The target is complement factor H-related protein 1-like, from Neognathae.

Target sequence: MDTNNIELKGSRETKLYVSSGDYIEFRCKAGYVKEQEPSHFRVQCVEGVLDYPRCRLGRNCTVSTNHMESNNIQLQSPQSRTSTYHSGDFIFLECKSGYRQVSRAEKFRAQCLDGVITYPTCRKSWFG

Starting minibinder: MRVRLGPDFVVEVPEPEDRTPPFVAVRFKGPRRTRVFVVALEDFPKYLPEIFRLYRKFRRAEQ

Modelled complex:
């Protein structure tokens, strides 16, 4: 069982061949968050030994009605039936009818990260 | 658990009951240098042929 919840950074491969003294970079698995400072994820191989970093499962997110209303956004169908998301899950958002995008398009594909969702913004569409 | 596969070829495999590192570290130790093959535990068997090939190459370079 993997208790550190990490993977090799920057590679789809699950292996690496290095010399003693080299650095190995790790990242958390999807949905997990670091338990240590980012510098701990660049690990020096010392005499063939690695001090592996640790990640924990991120907290679930609940979609906030207040943030949706204040930002003039709504969930895209079919996600409109789901109010709770696992850490790492994507939440697809759109402007309510009569509103236009203020945030960049990529922000409308939000992600649950350790209990937090960063909501995009739309504003009233005005004539002129 | 340490398993010696040759004079300079030691594999450290995590014990199931303890804090299990997510990787297997295969150490090739020679008189001039040490090389380490790090692989995700779940993929270790699939890389065994490459590990042995790299070991033989390492032995030749260290002679």
């Amino acid at each position: 069982m993997d208790t550190n919840n990490i993977e090799l950074k920057g590679s789809r491969e699950t292996k690496l061949y290095v010399s003693s003294g080299d650095y190995i970079e790790f990242r958390c698995k999807a949905g997990y968050v670091k338990e240590q400072e980012p510098s701990h994820f660049r690990v020096q191989c010392v005499e063939g030994v690695l001090d592996y970093p640790r990640c924990r499962l991120g907290r679930n997110c609940t979609v906030s009605t207040n943030h949706m209303e204040s930002n003039n956004i709504q969930l895209q169908s079919p996600q409109s039936r789901t109010s709770t998301y696992h850490s790492g899950d994507f939440i697809f958002l759109e402007c309510k009818s009569g509103y236009r995008q203020v945030s960049r398009a990529e922000k409308f594909r939000a992600q649950c990260l350790d209990g937090v969702i960063t909501y995009p913004t739309c504003r009233k569409s005005w004539f002129g | 658990m340490r398993v010696r596969l040759g004079p300079d070829f030691v594999v450290e495999v995590p014990e199931p009951e303890d804090r299990t590192p997510p990787f297997v570290a295969v150490r090739f130790k020679g008189p001039r240098r040490t090389r380490v093959f790090v692989v995700a535990l779940e993929d270790f068997p699939k890389y065994l042929p490459e590990i042995f090939r790299l070991y033989r190459k390492f032995r030749r370079a260290e002679q």

All structures and outcomes here come from computational prediction, and none has been confirmed by experiment.

Q: The starting binder serves as the template, the best design so far. Its placement on the target is uncertain, so Val39, in strand 4, has no known partner. What does p.Val39Glu do?

A: Predicted binding is reduced. Glutamate puts a charge in place of a small hydrophobic side chain, but the mutant cannot be placed reliably either, so contacts offer no explanation.

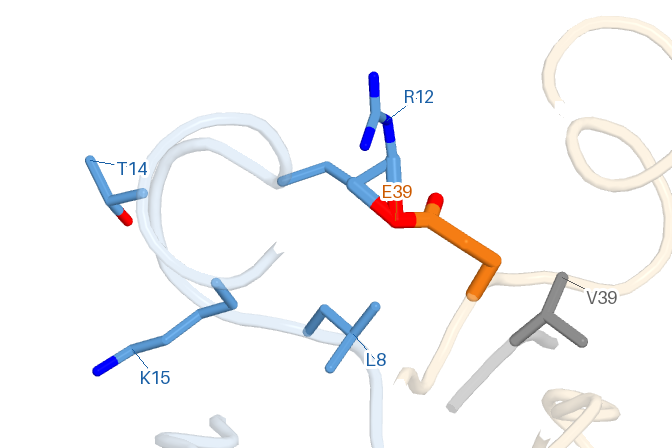
The binder mutation p.Val39Glu, with the old side chain gray, the new one orange, and target Leu8, Arg12, Thr14 and Lys15 blue. Only one of the repeated predictions is pictured each time, with dashes for its possible hydrogen bonds; the text counts only contacts that most of the models share.

Q: How does the binder fare with p.Pro22Phe in a loop, p.Val38Trp in strand 4 and p.Tyr47Glu in helix 1, all at sites without established contacts?

A: It comes out behind in the prediction, and its position remains unsettled. Two bulky rings and a charge arrive together, so none can be blamed alone.

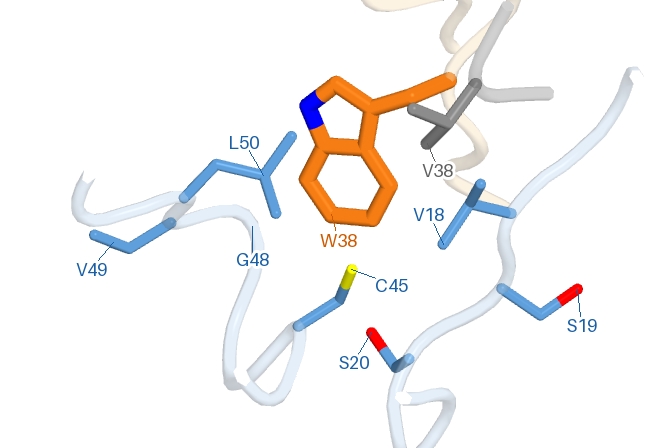
p.Val38Trp, with the old binder laid onto the new pose, near target Val18, Ser19, Val49 and Leu50.

Q: Binder Glu50, in helix 1, has no dependable partner in the template. What follows from p.Glu50Lys?

A: Predicted binding is weaker. The charge reversal may be unfavorable, but without a trustworthy arrangement of the chains it cannot be tied to a target residue.

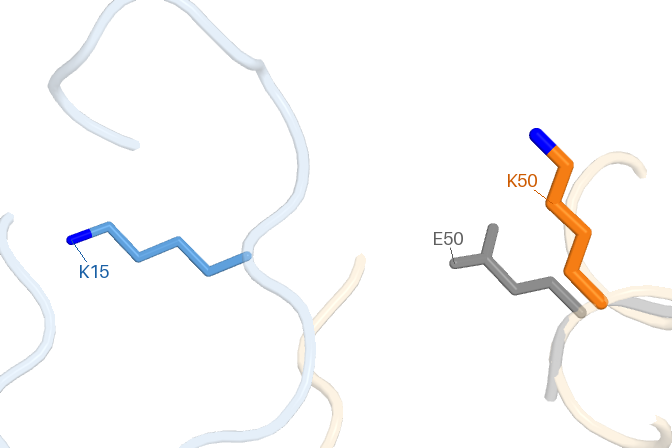
p.Glu50Lys, shown with target Lys15.

Q: What happens with p.Pro21Ile, which replaces a binder loop proline whose contacts are uncertain?

A: Predicted binding is essentially unchanged, and the template stays. Trading the rigid ring for a branched side chain leaves the binding mode unresolved.

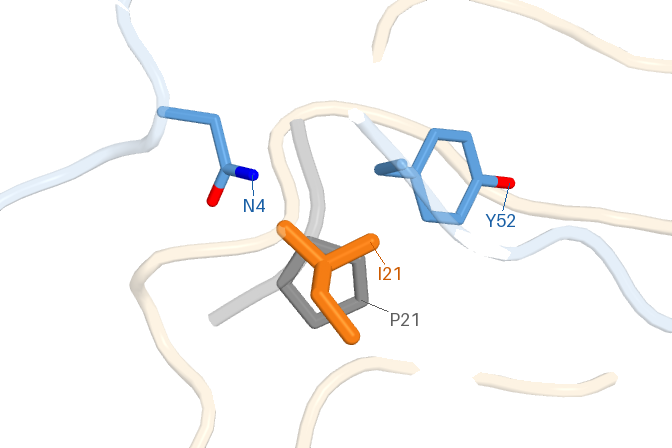
p.Pro21Ile, shown with target Asn4 and Tyr52.

Q: A mutant combines p.Phe23Leu in strand 3, p.Val38Lys in strand 4 and p.Glu50Leu in helix 1. None of the old residues has defined contacts. How does it compare?

A: It is predicted to bind worse and finds no convincing placement. The effects of losing a ring, adding a positive charge and removing a negative one cannot be separated.

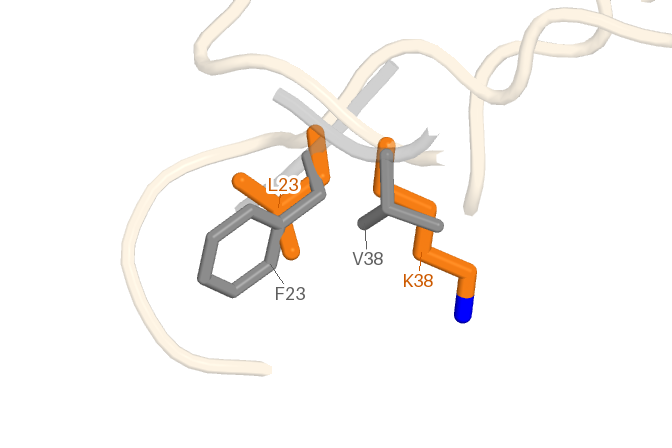
p.Phe23Leu and p.Val38Lys, with the old binder laid onto the new pose and no target residue close enough to draw.

Q: What is the effect of p.Pro22Lys in the loop, p.Ala25Ile in strand 3 and p.Glu50Lys in helix 1, again at sites with unknown partners?

A: The mutant is inferior by the score, with no reliable interface to inspect. Since p.Glu50Lys is unfavorable alone, it may contribute here too.

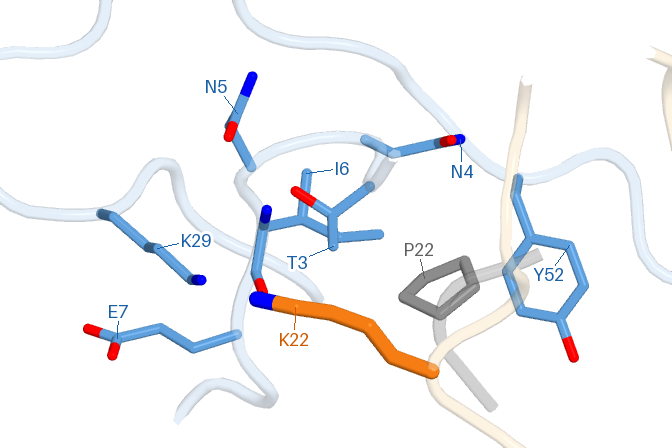
p.Pro22Lys amid target residues including Asn4, Asn5, Ile6 and Lys29.

Q: Binder Val38 has no assignable target contact in the template. How does p.Val38His fare by itself?

A: Predicted binding is reduced, and the complex stays ill defined. A polar ring may suit this strand position less well than valine, though no contacts confirm that.

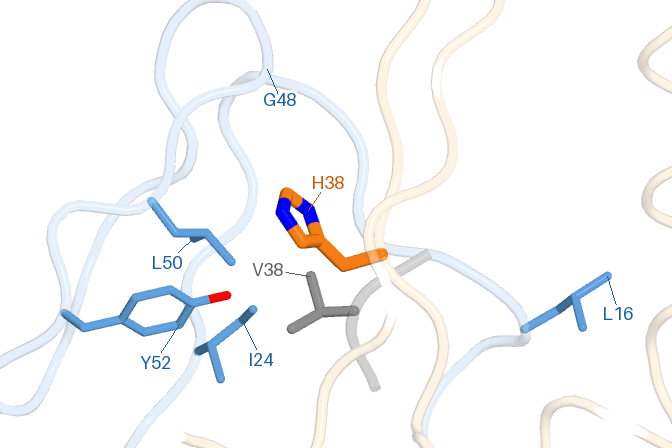
p.Val38His near target Leu16, Ile24, Leu50 and Tyr52.

Q: What comes of joining p.Pro22Ala in the loop, p.Arg35Tyr in strand 4 and p.Glu50Ala in helix 1, where the old contacts are likewise unresolved?

A: This combination comes out behind in the prediction. The binder still lacks a clear docking position, and the cause remains open.

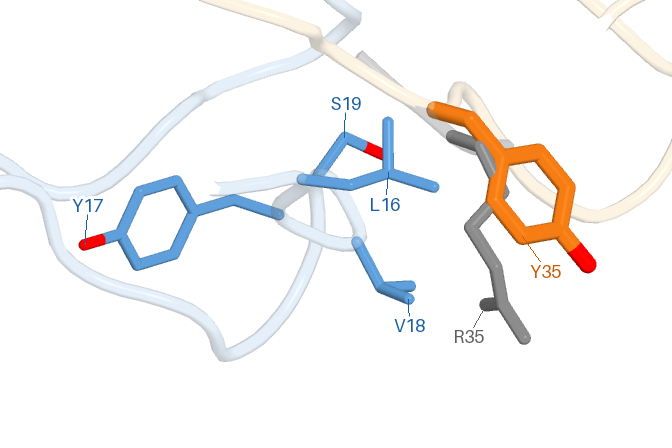
p.Arg35Tyr beside target Leu16, Tyr17, Val18 and Ser19.

Q: Binder Phe37 lies in strand 4, with no partner that can be trusted. What does p.Phe37Glu do?

A: The mutant is predicted to bind worse. Swapping an aromatic ring for a charge could remove useful packing surface, but the placement is too doubtful to tell.

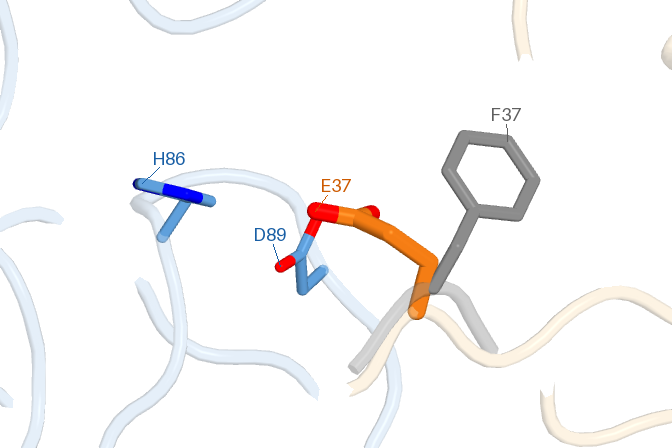
p.Phe37Glu, with the old binder laid onto the new pose, near target His86 and Asp89.

Q: Binder Thr34, also in strand 4, has no established contacts. What does p.Thr34Ile do?

A: Predicted binding is improved, and this mutant becomes the template. The binder now has a defined position, in which Ile34 forms a backbone hydrogen bond with target Ser20 and rests against target Glu47. That bond needs no particular side chain, so isoleucine probably helps indirectly, by adding nonpolar surface while favoring the extended shape needed for strand pairing.

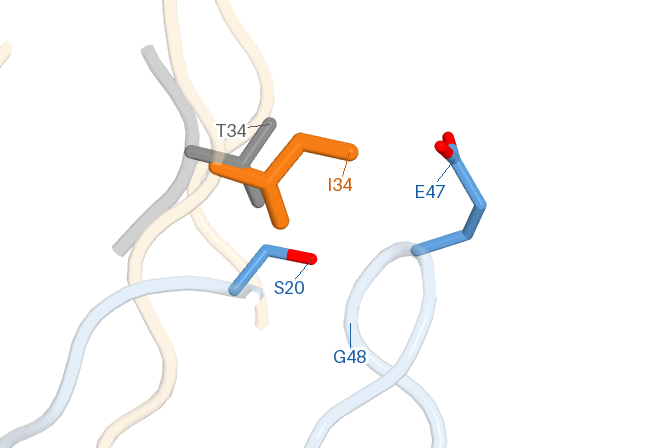
p.Thr34Ile with target Ser20, Glu47 and Gly48.

Q: In this template, binder Val39 leans against target Lys15. How does p.Val39Ala compare?

A: It comes out ahead in the prediction and is carried forward. Ala39 only grazes target Thr14 and Lys15. Elsewhere, binder Tyr47 gains a hydrogen bond to target Thr14, while binder Arg19 loses contact with target Thr3. A smaller side chain may let the chains settle together, which would also fit the earlier setback with the longer glutamate.

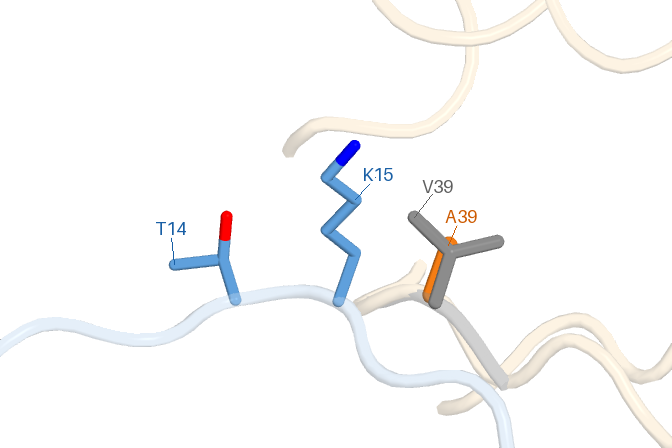
p.Val39Ala beside target Thr14 and Lys15.

Q: Binder Val38 pairs with target Leu16 through a backbone hydrogen bond. What follows from p.Val38Leu?

A: Predicted binding is stronger, and the mutation joins the template. Leu38 keeps the backbone bond and reaches target Phe26, Leu50 and Tyr52. Its extra length appears to fill a hydrophobic patch that valine falls short of. Histidine, lysine and tryptophan may be too polar or bulky for that patch, although all were tried on the starting binder, and the last two only alongside other mutations.

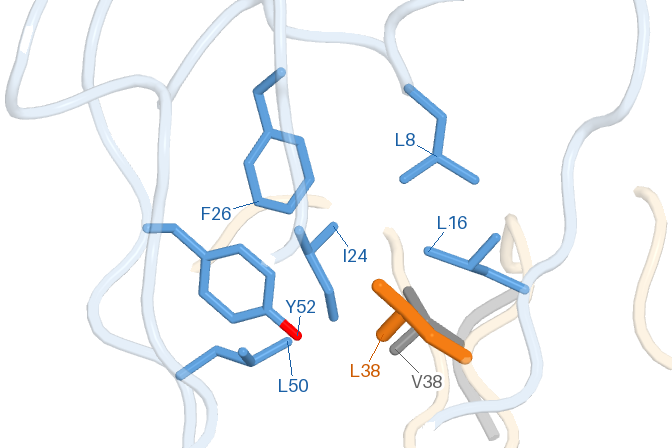
p.Val38Leu among target residues including Leu16, Phe26, Leu50 and Tyr52.

Q: Binder Pro22 in the loop and Leu41 in helix 1 make no lasting target contact, while Ala40 in strand 4 touches target Thr14 and bonds with its backbone. What do p.Pro22Asn, p.Ala40Leu and p.Leu41Lys do together?

A: The mutant is predicted to bind better, and all three mutations are kept. Asn22 lies against target Asp2 and hydrogen bonds to the backbone of target Ile6. Leu40 retains alanine's contacts, and Lys41 finds no consistent partner. Binder Thr20 also gains a backbone bond with target Thr3, and binder Leu38 now meets target Ile24. Anchoring of the loop is a plausible reason, but no mutation is tested alone here.

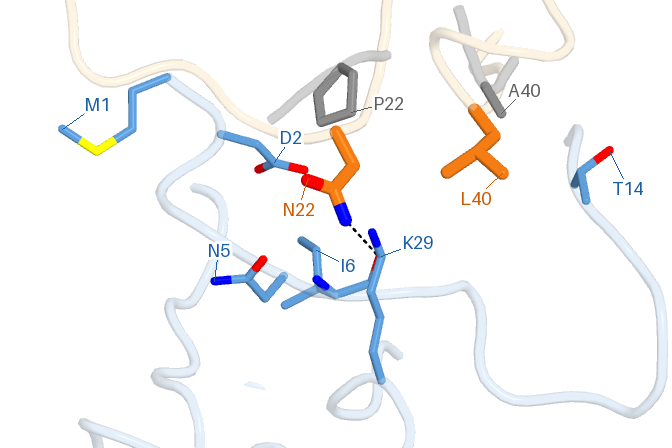
p.Pro22Asn and p.Ala40Leu with target residues including Asp2, Ile6 and Thr14.

Q: Binder Phe23, in strand 3, sits against target Ile6, Glu7, Leu8, Phe26 and Tyr52. What is the effect of p.Phe23Asp?

A: Predicted binding is far weaker, so the template stands. The binder no longer has a reliable position on the target. Aspartate is short and charged, and it probably both leaves this largely hydrophobic site unfilled and is costly to bury there.

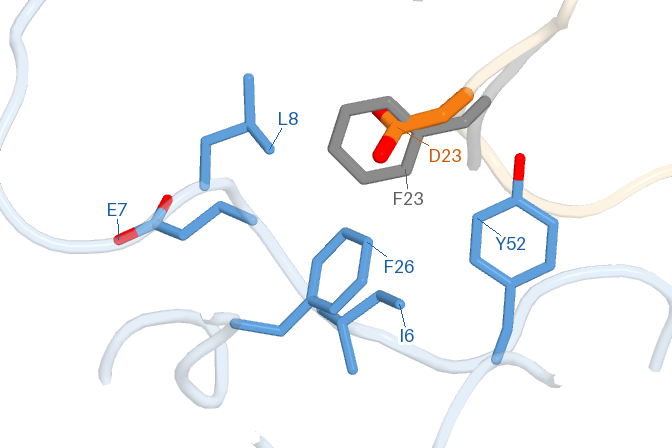
p.Phe23Asp with target Ile6, Glu7, Leu8, Phe26 and Tyr52.

Q: Binder Leu40 contacts target Thr14 and shares a backbone hydrogen bond with it. How does p.Leu40Pro fare?

A: Predicted binding is about unchanged, and leucine stays. Proline, which has no backbone amide hydrogen, loses the bond and only brushes Thr14. Binder Leu38 also loses target Ile24, and binder Asp43 loses its hydrogen bond to Thr14. In exchange, binder Arg27 bonds to the backbone of target Glu47, and binder Glu50 meets target Lys15. The gains may offset the losses.

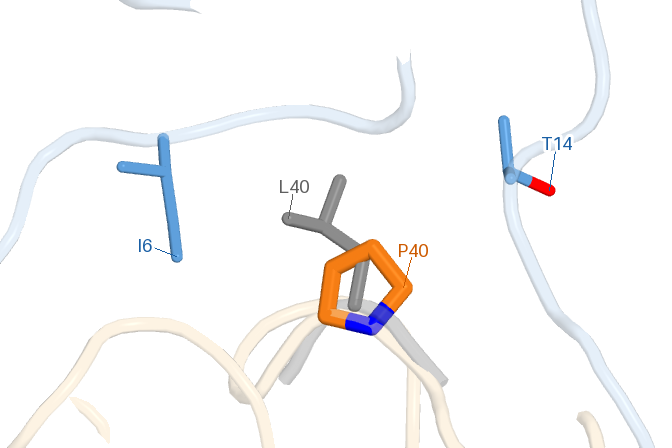
p.Leu40Pro, shown with target Ile6 and Thr14.

Q: Binder Asn22 touches target Asp2 and hydrogen bonds to the backbone of target Ile6. What happens with p.Asn22His?

A: The mutant is inferior by the score and is set aside. His22 still touches Asp2, but the Ile6 bond disappears, as does the backbone bond between binder Thr20 and target Thr3. Asparagine's compact amide seems to have the geometry to secure this loop. Phenylalanine, lysine and alanine lack that amide too, though their earlier mutants carry other changes.

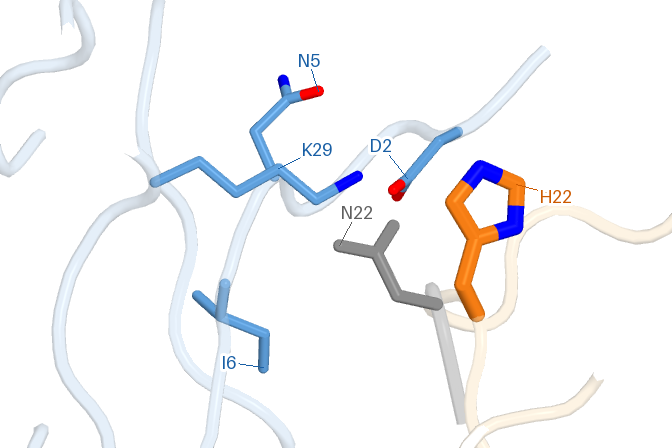
p.Asn22His near target Asp2, Asn5, Ile6 and Lys29.

Q: Binder Phe37 lies against target Lys15 and Tyr17. How does p.Phe37Met compare?

A: It comes out far behind in the prediction, and phenylalanine is retained. Met37 keeps the Tyr17 contact but loses Lys15, and binder Asn22 parts from target Asp2. A broad, flat ring may span both target side chains as flexible methionine cannot, consistent with the earlier result for glutamate. Hydrophobic character alone appears insufficient here.

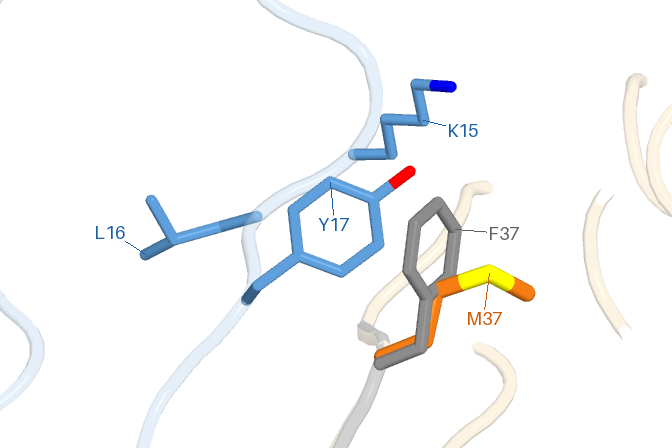
p.Phe37Met beside target Lys15, Leu16 and Tyr17.

The best design overall carries p.Pro22Asn, p.Thr34Ile, p.Val38Leu, p.Val39Ala, p.Ala40Leu and p.Leu41Lys. It is predicted to bind far better than the starting binder, with moderate confidence in the modelled interface.

Final sequence: MRVRLGPDFVVEVPEPEDRTPNFVAVRFKGPRRIRVFLALKEDFPKYLPEIFRLYRKFRRAEQ

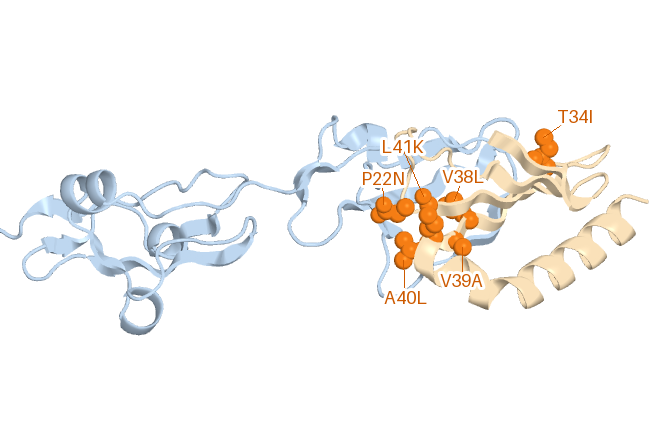
The whole final complex, with the target pale blue, the binder pale orange, and side chains that differ from the start as orange spheres.

Against this target, the predictions favor a binder strand that pairs backbone to backbone, joining binder Ile34, Val36, Leu38 and Leu40 to target Ser20, Val18, Leu16 and Thr14, respectively. Along that strand they prefer isoleucine over threonine at 34, an aromatic ring at 37 across target Lys15 and Tyr17, leucine at 38 for the hydrophobic patch around target Phe26, and a small residue at 39. Position 40 is more forgiving and tolerates proline.

Beyond the strand, they favor phenylalanine at binder position 23, against the same patch, and asparagine at 22 to hold the backbone of target Ile6. The binder's helix adds polar contacts in the final model: Asp43 and Tyr47 hydrogen bond to target Thr14, and Glu50 forms a salt bridge with target Lys15.

The predictions argue against aspartate at binder position 23 and methionine at 37 most strongly. They also disfavor histidine at 22 and, on the less certain evidence of the starting binder, glutamate at 37 or 39, histidine at 38 and lysine at 50.